The starting design is a helical minibinder of 90 residues, set against a plasmid stabilization system protein from Flavobacterium.

Target sequence: MKNKKYVADTVKSDLREAAEWYNNAKKGLGLIFLRDINVNITYITENPLVYSIRYSNIRVAFSNKFPYGIHYEFILQENQVNIIAVYHTSRSPKL

Starting binder: MSEQDKEDFRELKKELRELQREAKKYPPGSPERREIGQMMIGVAFYLFLIVEDDPDARRSLKIDLREFAEKHLPDLEDPEIYREFKRLLD

The predicted pose of the binder on its target:
């Protein structure tokens, strides 16, 4: 059974900015970063309950390859995953 | 789609073909080819983010990317990249 996903507009703009930052560090690295984001979002969408709730109803999935966490919620009644933020792992969660 | 999003969309589609051609310059199984294949997946993911709110554009993109993958990705001789790319089209 397949969950639906939604990616917030602020996440889309943050991903653009992060990819540009990585590309400035090394040509092509921003695309490798975006591929890693896709891998983790796919895993979250298929396995939304494997990460524990960290605050409120928000779960966080950390990358093994880049220093970020994907903050999401799972709406069980709708079979829907909402990707609400991607933050650098050294930052405090925003509320 | 905004005008900036439309331009970004066109540039990313062009970049996808350029990456496919660049990957072919390296031997099958090489780390350089694998890395460029991962970049192609990054481009495809970004294209889907641009069109997420436009059902007709998203449907058209799926058709275009499926055709691209079937026509060009076997030339890379990298089944993992092919599978991962096709998974985006689900």
């Amino acid at each position: 059974m397949k969950n639906k996903k939604y990616v917030a507009d602020t996440v889309k703009s943050d991903l653009r900015e992060a990819a540009e930052w990585y590309n400035n560090a090394k040509k092509g690295l921003g695309l490798i970063f975006l591929r890693d984001i896709n891998v983790n979002i796919t895993y979250i969408t298929e396995n939304p309950l494997v990460y524990s709730i960290r605050y409120s109803n928000i779960r966080v999935a950390f990358s093994n390859k880049f220093p970020y966490g994907i903050h999401y919620e799972f709406i069980l009644q709708e079979n829907q995953v909402n990707i609400i933020a991607v933050y650098h792992t050294s930052r405090s969660p925003k509320l | 789609m905004s005008e900036q999003d439309k331009e970004d969309f066109r540039e990313l589609k062009k970049e996808l073909r350029e990456l496919q051609r660049e990957a072919k310059k390296y031997p099958p199984g090489s780390p350089e080819r694998r890395e460029i294949g991962q970049m192609m997946i990054g481009v495809a993911f970004y294209l889907f983010l641009i069109v997420e709110d436009d059902p007709d554009a998203r449907r058209s993109l799926k058709i275009d990317l499926r055709e691209f993958a079937e026509k060009h990705l076997p030339d890379l001789e990298d089944p993992e990249i092919y599978r991962e790319f096709k998974r985006l089209l689900d």

Every structure here, like every gain, loss or tie, is a computed estimate and not a measurement.

The binder's second helix does most of the touching. Its Met39 lies against the target's Gly28, Leu31 and Ile32, its Phe45 against target Leu34, Ile37 and Asn38, and its Leu49 against target Val7. Binder Tyr46 hydrogen-bonds to target Arg16. Around these contacts, acidic binder residues form salt bridges with the target's Lys12, Arg16 and Arg35. Each variant mutates the incumbent, the best binder so far.

What happens with isoleucine in place of Ala23, glutamate in place of Gln38 and valine in place of Ile41?

Result: Predicted binding is about the same, and the starting design stays. Glu38 adds a salt bridge to target Arg35 and reaches target Ile32, Val41 still rests on that arginine, and position 23 makes no lasting contact. Binder Arg34 now sits near target Arg35, so repulsion may offset the new attraction.

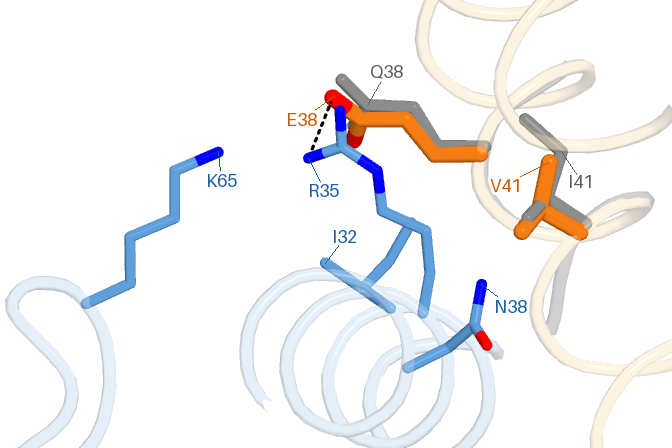
Glutamate at 38 and valine at 41 near target Ile32 and Arg35, with old side chains gray, new ones orange and target residues blue. Dashes in these pictures mark polar contacts in a single prediction; some don't hold up in repeat predictions, and the text doesn't count them.

What about lysine in place of Met39, phenylalanine in place of Tyr46 and leucine in place of Ile50?

Result: This variant is predicted to bind better and becomes the incumbent. Lys39 covers the same patch as methionine, probably using its long hydrocarbon stem. Phe46 gives up the hydrogen bond to target Arg16 but keeps its packing and adds target Lys12, while Leu50 only grazes the surface. Binder Phe45 also reaches target Ile41. Broader packing by the two rings may explain the gain, though no mutation is tested alone.

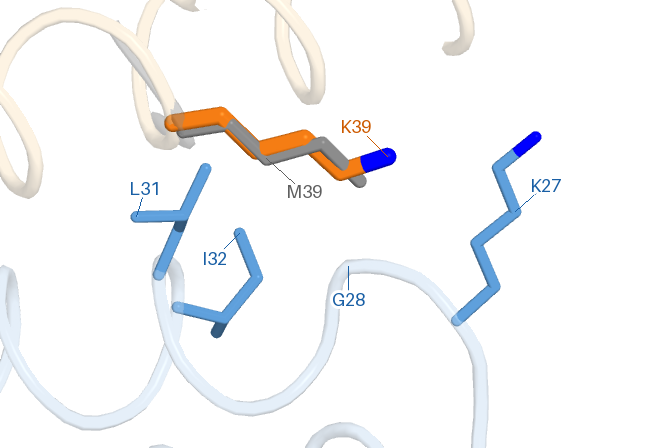
Lysine in place of Met39, beside target Gly28, Leu31 and Ile32.

How does the binder fare with glutamine in place of Asp8, leucine in place of Glu15 and aspartate in place of Glu35?

Result: The prediction hardly moves, so none is kept. Gln8 trades a salt bridge with target Arg16 for a hydrogen bond and packing, plausibly an even exchange. Leu15 has less contact with target Leu31 than glutamate does, and position 35 still just brushes target Ile32.

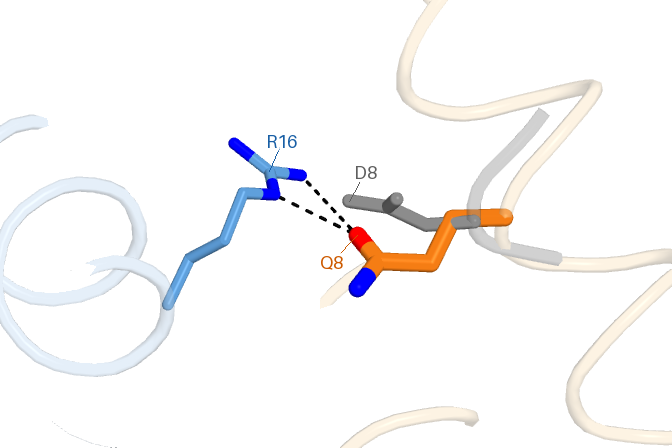
Glutamine in place of Asp8, beside target Arg16.

What follows from valine in place of Gln38, leucine in place of Ile41 and serine in place of Phe45?

Result: The variant is predicted to bind far worse. Val38 and Leu41 both stay against target Arg35. Phe45, however, spans the target's Leu15, Leu34, Ile37, Asn38 and Ile41, whereas serine reaches only the asparagine. Its new hydrogen bond there seems a poor return for uncovering a largely hydrophobic patch.

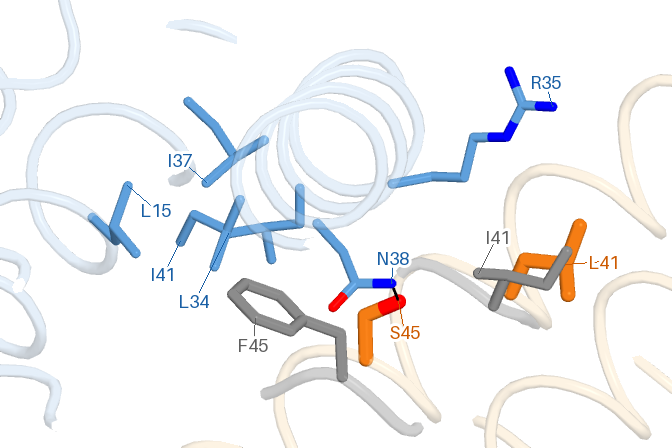
Serine at 45 and leucine at 41, with target Leu34, Arg35 and Asn38.

And arginine in place of Gln4, glutamate in place of Gln38 and alanine in place of Val43?

Result: Better binding is predicted, and all three pass into the new incumbent. Arg4 forms a salt bridge with target Glu20, despite lying against the like-charged target Arg16. Glu38 pairs with target Arg35, and Ala43 draws back from target Leu31. Charge pairing is a reasonable explanation, but Glu38 also appears in an earlier tie, so its bridge cannot simply take the credit.

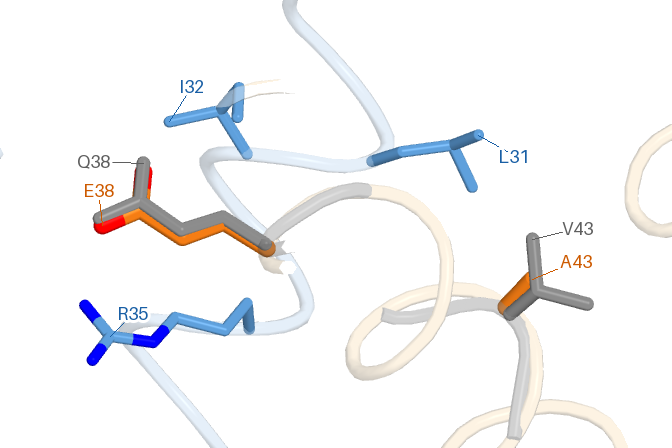
Glutamate at 38 and alanine at 43, with target Leu31, Ile32 and Arg35.

What comes of valine in place of Glu35, methionine in place of Lys39 and tyrosine in place of Asp90?

Result: It is predicted to bind about as well as the incumbent, which stays. Val35 makes fuller contact with target Ile32, Met39 keeps lysine's neighbours, and Tyr90 loses a salt bridge to target Lys2. These changes may cancel, or each may matter little.

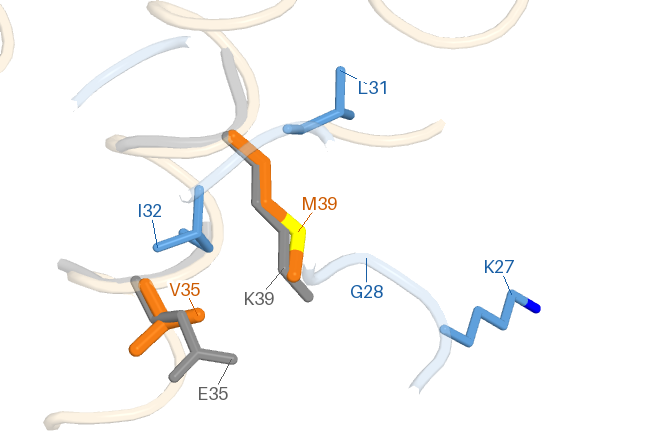
Methionine at 39 and valine at 35, near target Gly28, Leu31 and Ile32.

How about phenylalanine in place of Ala43, tyrosine in place of Phe45 and proline in place of Asp53?

Result: Predicted binding is much worse, with no reliable placement of the binder. In the incumbent, Ala43 skims target Leu31, Phe45 covers the hydrophobic patch and Asp53 lies near target Asp9. Added bulk, a buried hydroxyl or a stiffened loop could each be responsible.

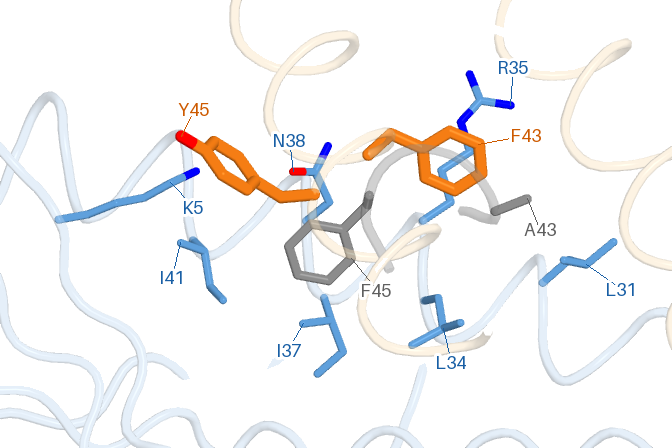
Tyrosine at 45 and phenylalanine at 43, with target Leu31, Leu34 and Ile37.

What do we get from glutamate in place of Asp5, asparagine in place of Asp8 and aspartate in place of Leu49?

Result: This one is predicted to bind far worse, and its pose is uncertain. Both original aspartates pair with target Arg16, and Leu49 rests on target Val7. Putting a charge against valine is a plausible cost, as is disturbing those salt bridges.

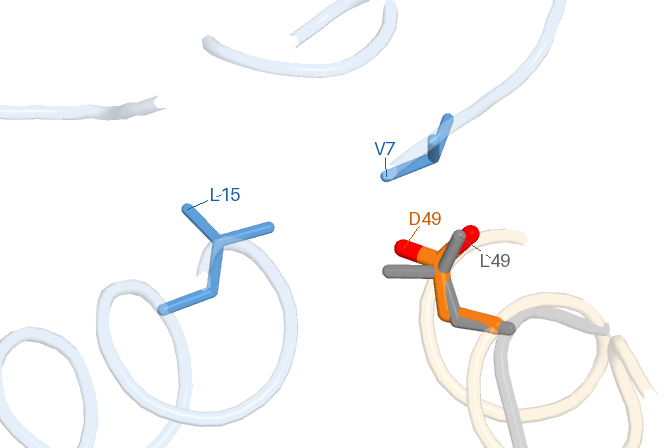
Aspartate in place of Leu49, overlaid on the incumbent's pose near target Val7 and Leu15.

What if we put histidine in place of Phe45, glutamine in place of Phe46 and asparagine in place of Arg87?

Result: Much worse binding is predicted, without a trustworthy pose. Both phenylalanines normally touch target Leu34, and Arg87 lies on target Thr42. More polar side chains at 45 and 46 probably suit the leucine's greasy surroundings poorly.

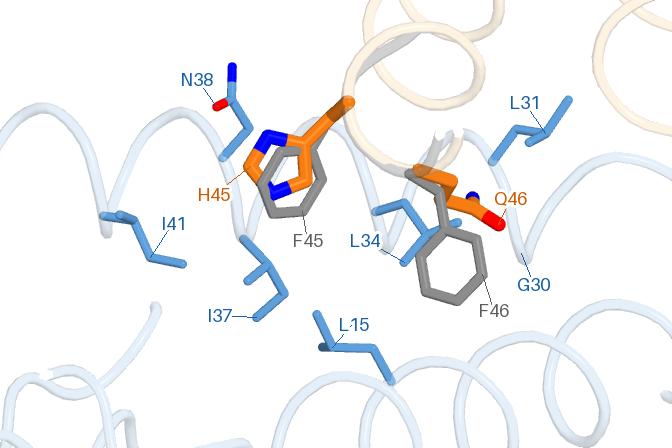
Histidine at 45 and glutamine at 46, overlaid on the incumbent's pose near target Leu15, Leu34 and Ile37.

Where do glutamate in place of Arg4, methionine in place of Leu19 and serine in place of Phe45 leave us?

Result: The variant is predicted to bind far worse. Glu4 pairs with target Arg16 instead of target Glu20, and Met19 settles on target Leu31. Ser45 again retains only target Asn38, and binder Glu38 loses its salt bridge. The new contacts apparently cannot make up for these losses.

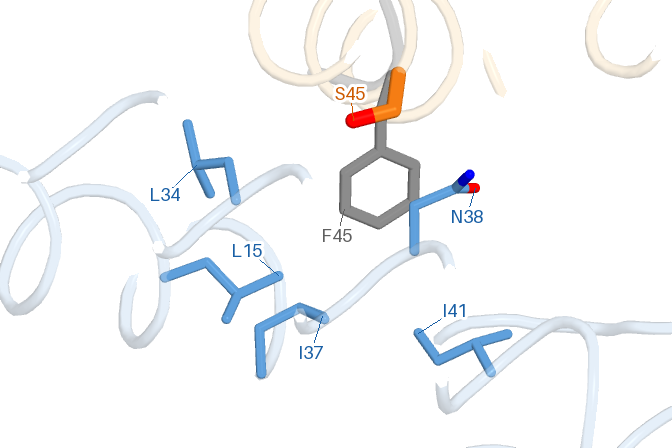
Serine in place of Phe45, facing target Leu15, Leu34, Ile37, Asn38 and Ile41.

What of glutamine in place of Arg4, glutamine in place of Glu38 and alanine in place of Phe45?

Result: Predicted binding drops sharply. The glutamines forfeit salt bridges to target Glu20 and Arg35, while Ala45 scarcely reaches target Asn38. Binder Phe46 also slips off target Lys12. Alanine is nonpolar, but a methyl group seems too small to stand in for the ring.

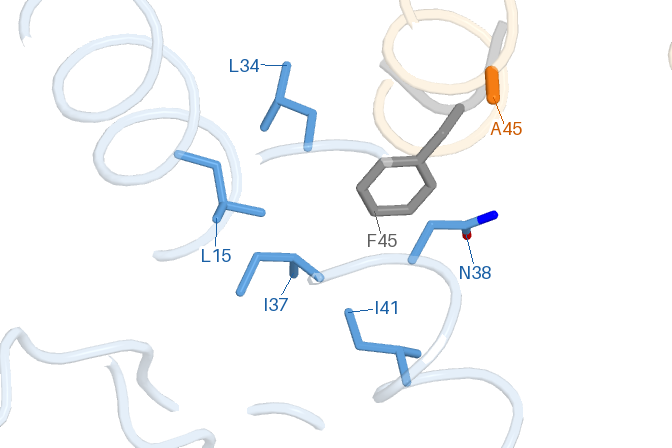
Alanine in place of Phe45, facing target Leu34, Ile37 and Asn38.

How do alanine in place of Glu15, methionine in place of Lys39 and aspartate in place of Glu77 compare?

Result: They leave predicted binding essentially unchanged and are not carried forward. Ala15 lets go of target Leu31, suggesting that this contact is dispensable. Met39 again matches lysine's packing, and position 77 has no stable partner either way.

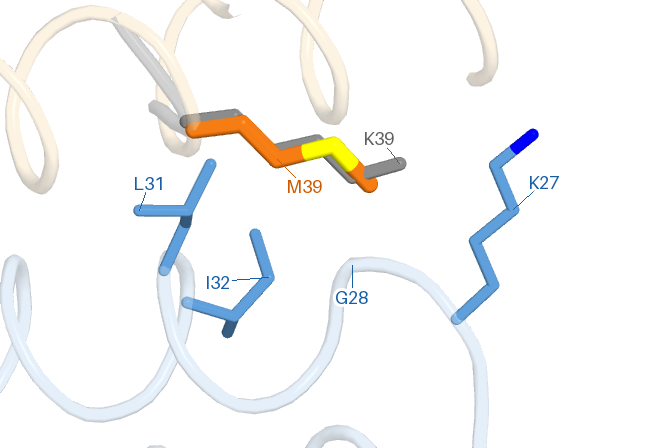
Methionine in place of Lys39, beside target Gly28, Leu31 and Ile32.

What is the effect of phenylalanine in place of Asp8, serine in place of Glu52 and aspartate in place of Glu84?

Result: The prediction is roughly a tie, and the incumbent holds. Phe8 replaces a salt bridge with packing against target Arg16 and Glu20. The hydrogen bond at position 52 moves from the backbone of target Val7 to target Lys12, and Asp84 preserves the bridge to target Arg35. This polar rim appears to accept several arrangements.

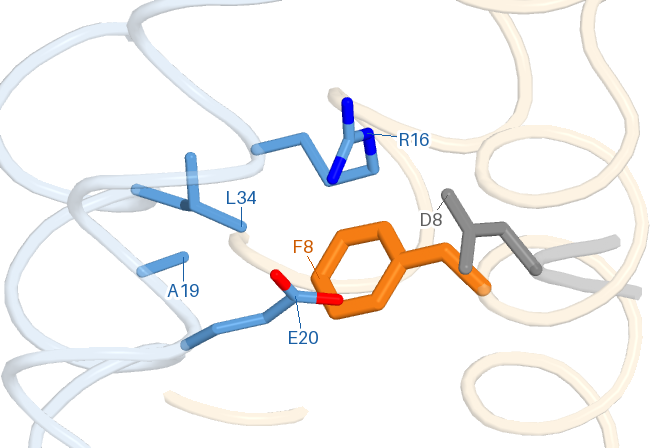
Phenylalanine in place of Asp8, beside target Arg16 and Glu20.

What about methionine in place of Phe45, valine in place of Leu49 and lysine in place of Arg87?

Result: The binder is predicted to bind far worse, and no dependable pose emerges. Each mutation keeps the broad chemistry, so shape may matter. Methionine lacks the flat ring that covers the hydrophobic patch, and valine has less reach toward target Val7.

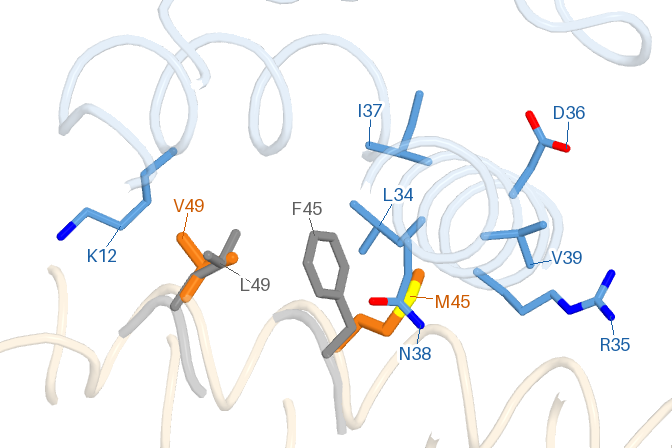
Methionine at 45 and valine at 49, overlaid on the incumbent's pose near target Leu34, Ile37 and Asn38.

What happens with tyrosine in place of Asp5, aspartate in place of Gly42 and lysine in place of Asp53?

Result: Far worse binding is predicted, in a different pose. Tyr5 hydrogen-bonds to target Glu20, abandoning bridges to target Lys12 and Arg16, and Lys53 lands against that like-charged arginine. Gly42 ordinarily skims target Leu31, Leu34 and Arg35, whereas Asp42 grazes target Lys5 and Asn38. Lack of room for a side chain at 42 may force the shift.

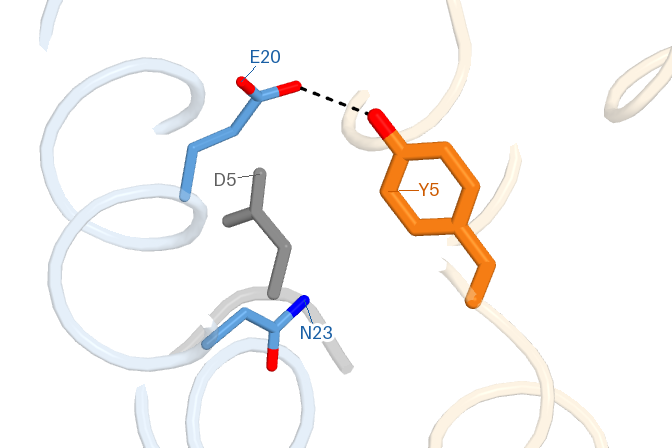
Tyrosine in place of Asp5 near target Glu20 and Asn23, with the old binder overlaid on the new pose.

And threonine in place of Gly42, valine in place of Glu52 and tyrosine in place of Arg87?

Result: This variant is predicted to bind much worse and cannot be placed with confidence. Valine's side chain cannot reproduce Glu52's hydrogen bond to target Val7, though the serine variant tolerates losing that partner. Crowding at 42 is again a suspect, but so is the change beside target Thr42.

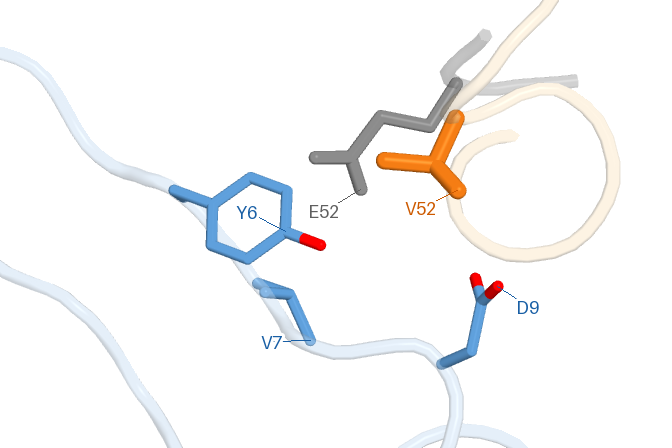
Valine in place of Glu52, overlaid on the incumbent's pose near target Tyr6, Val7 and Asp9.

How does the design respond to aspartate in place of Glu35, tyrosine in place of Phe45 and leucine in place of Phe46?

Result: It is predicted to bind far worse, with a pose too uncertain to read. Asp35 is tolerated in an earlier variant, which points toward the rings. Tyrosine may push a hydroxyl into nonpolar surroundings, and leucine may cover less of target Lys12, Arg16 and Leu34.

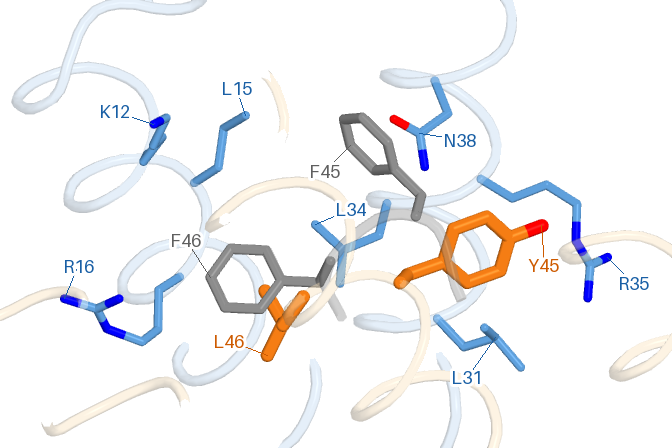
Tyrosine at 45 and leucine at 46, with target Lys12, Leu15, Arg16 and Leu34.

What follows from glycine in place of Phe45, isoleucine in place of Leu50 and glutamine in place of Glu84?

Result: Predicted binding falls a long way. Gly45 leaves only a faint contact with target Asn38. Ile50 stays marginal, and Gln84 reduces the salt bridge with target Arg35 to a hydrogen bond. The vacated patch is the likeliest cause, and glycine may also loosen the helix.

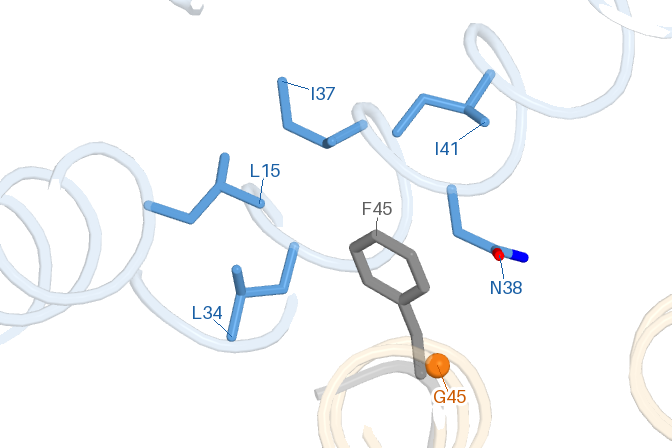
Glycine in place of Phe45, facing target Leu34, Ile37 and Asn38.

What comes of glutamine in place of Glu38, leucine in place of Phe45 and glutamine in place of Glu84?

Result: The variant is predicted to bind far worse. Leu45 holds target Leu34 and Asn38 but misses target Leu15, Ile37 and Ile41. Both glutamines still touch target Arg35, without salt bridges. Reduced coverage and lost charge pairing may share the blame.

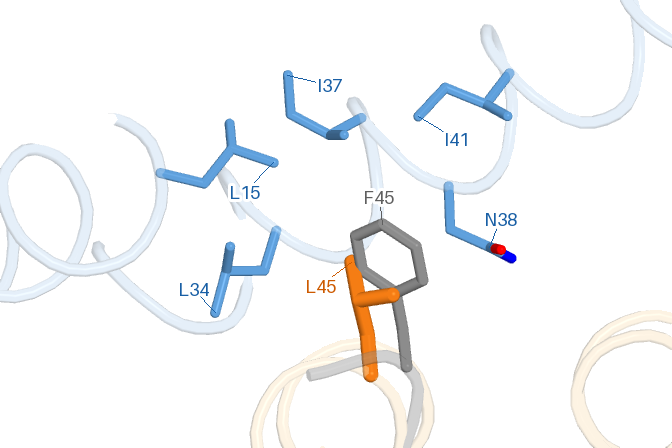
Leucine in place of Phe45, facing target Leu15, Leu34, Ile37, Asn38 and Ile41.

The best design overall is the fifth variant, carrying Arg4, Glu38, Lys39, Ala43, Phe46 and Leu50. It is predicted to bind far better than the start, with a confidently modelled interface.

Final binder: MSERDKEDFRELKKELRELQREAKKYPPGSPERREIGEKMIGAAFFLFLLVEDDPDARRSLKIDLREFAEKHLPDLEDPEIYREFKRLLD

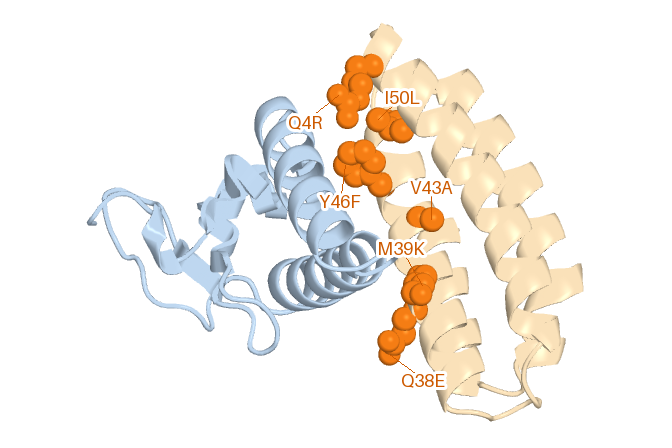
The final complex, with the target pale blue, the binder pale orange and side chains that differ from the start as orange spheres.

What, then, does this target want? The predictions favor phenylalanine at binder position 45, spread across target Leu15, Leu34, Ile37, Asn38 and Ile41. Every variant replacing it fares far worse, even with tyrosine, methionine or leucine, although each carries other mutations too. Nearby, they favor Phe46 against target Lys12, Arg16 and Leu34, Leu49 against target Val7, and glycine at 42 where the helices approach.

Around that core, the favored design matches charges: binder Asp5 and Asp8 with target Arg16, Glu38 and Glu84 with target Arg35, and Arg4 with target Glu20. Binder positions 8, 15 and 35 appear forgiving, and 39 accepts the long chain of either lysine or methionine. The predictions argue against shrinking the side chain at 45 or making it polar, adding a side chain at 42, and shortening or charging the one at 49.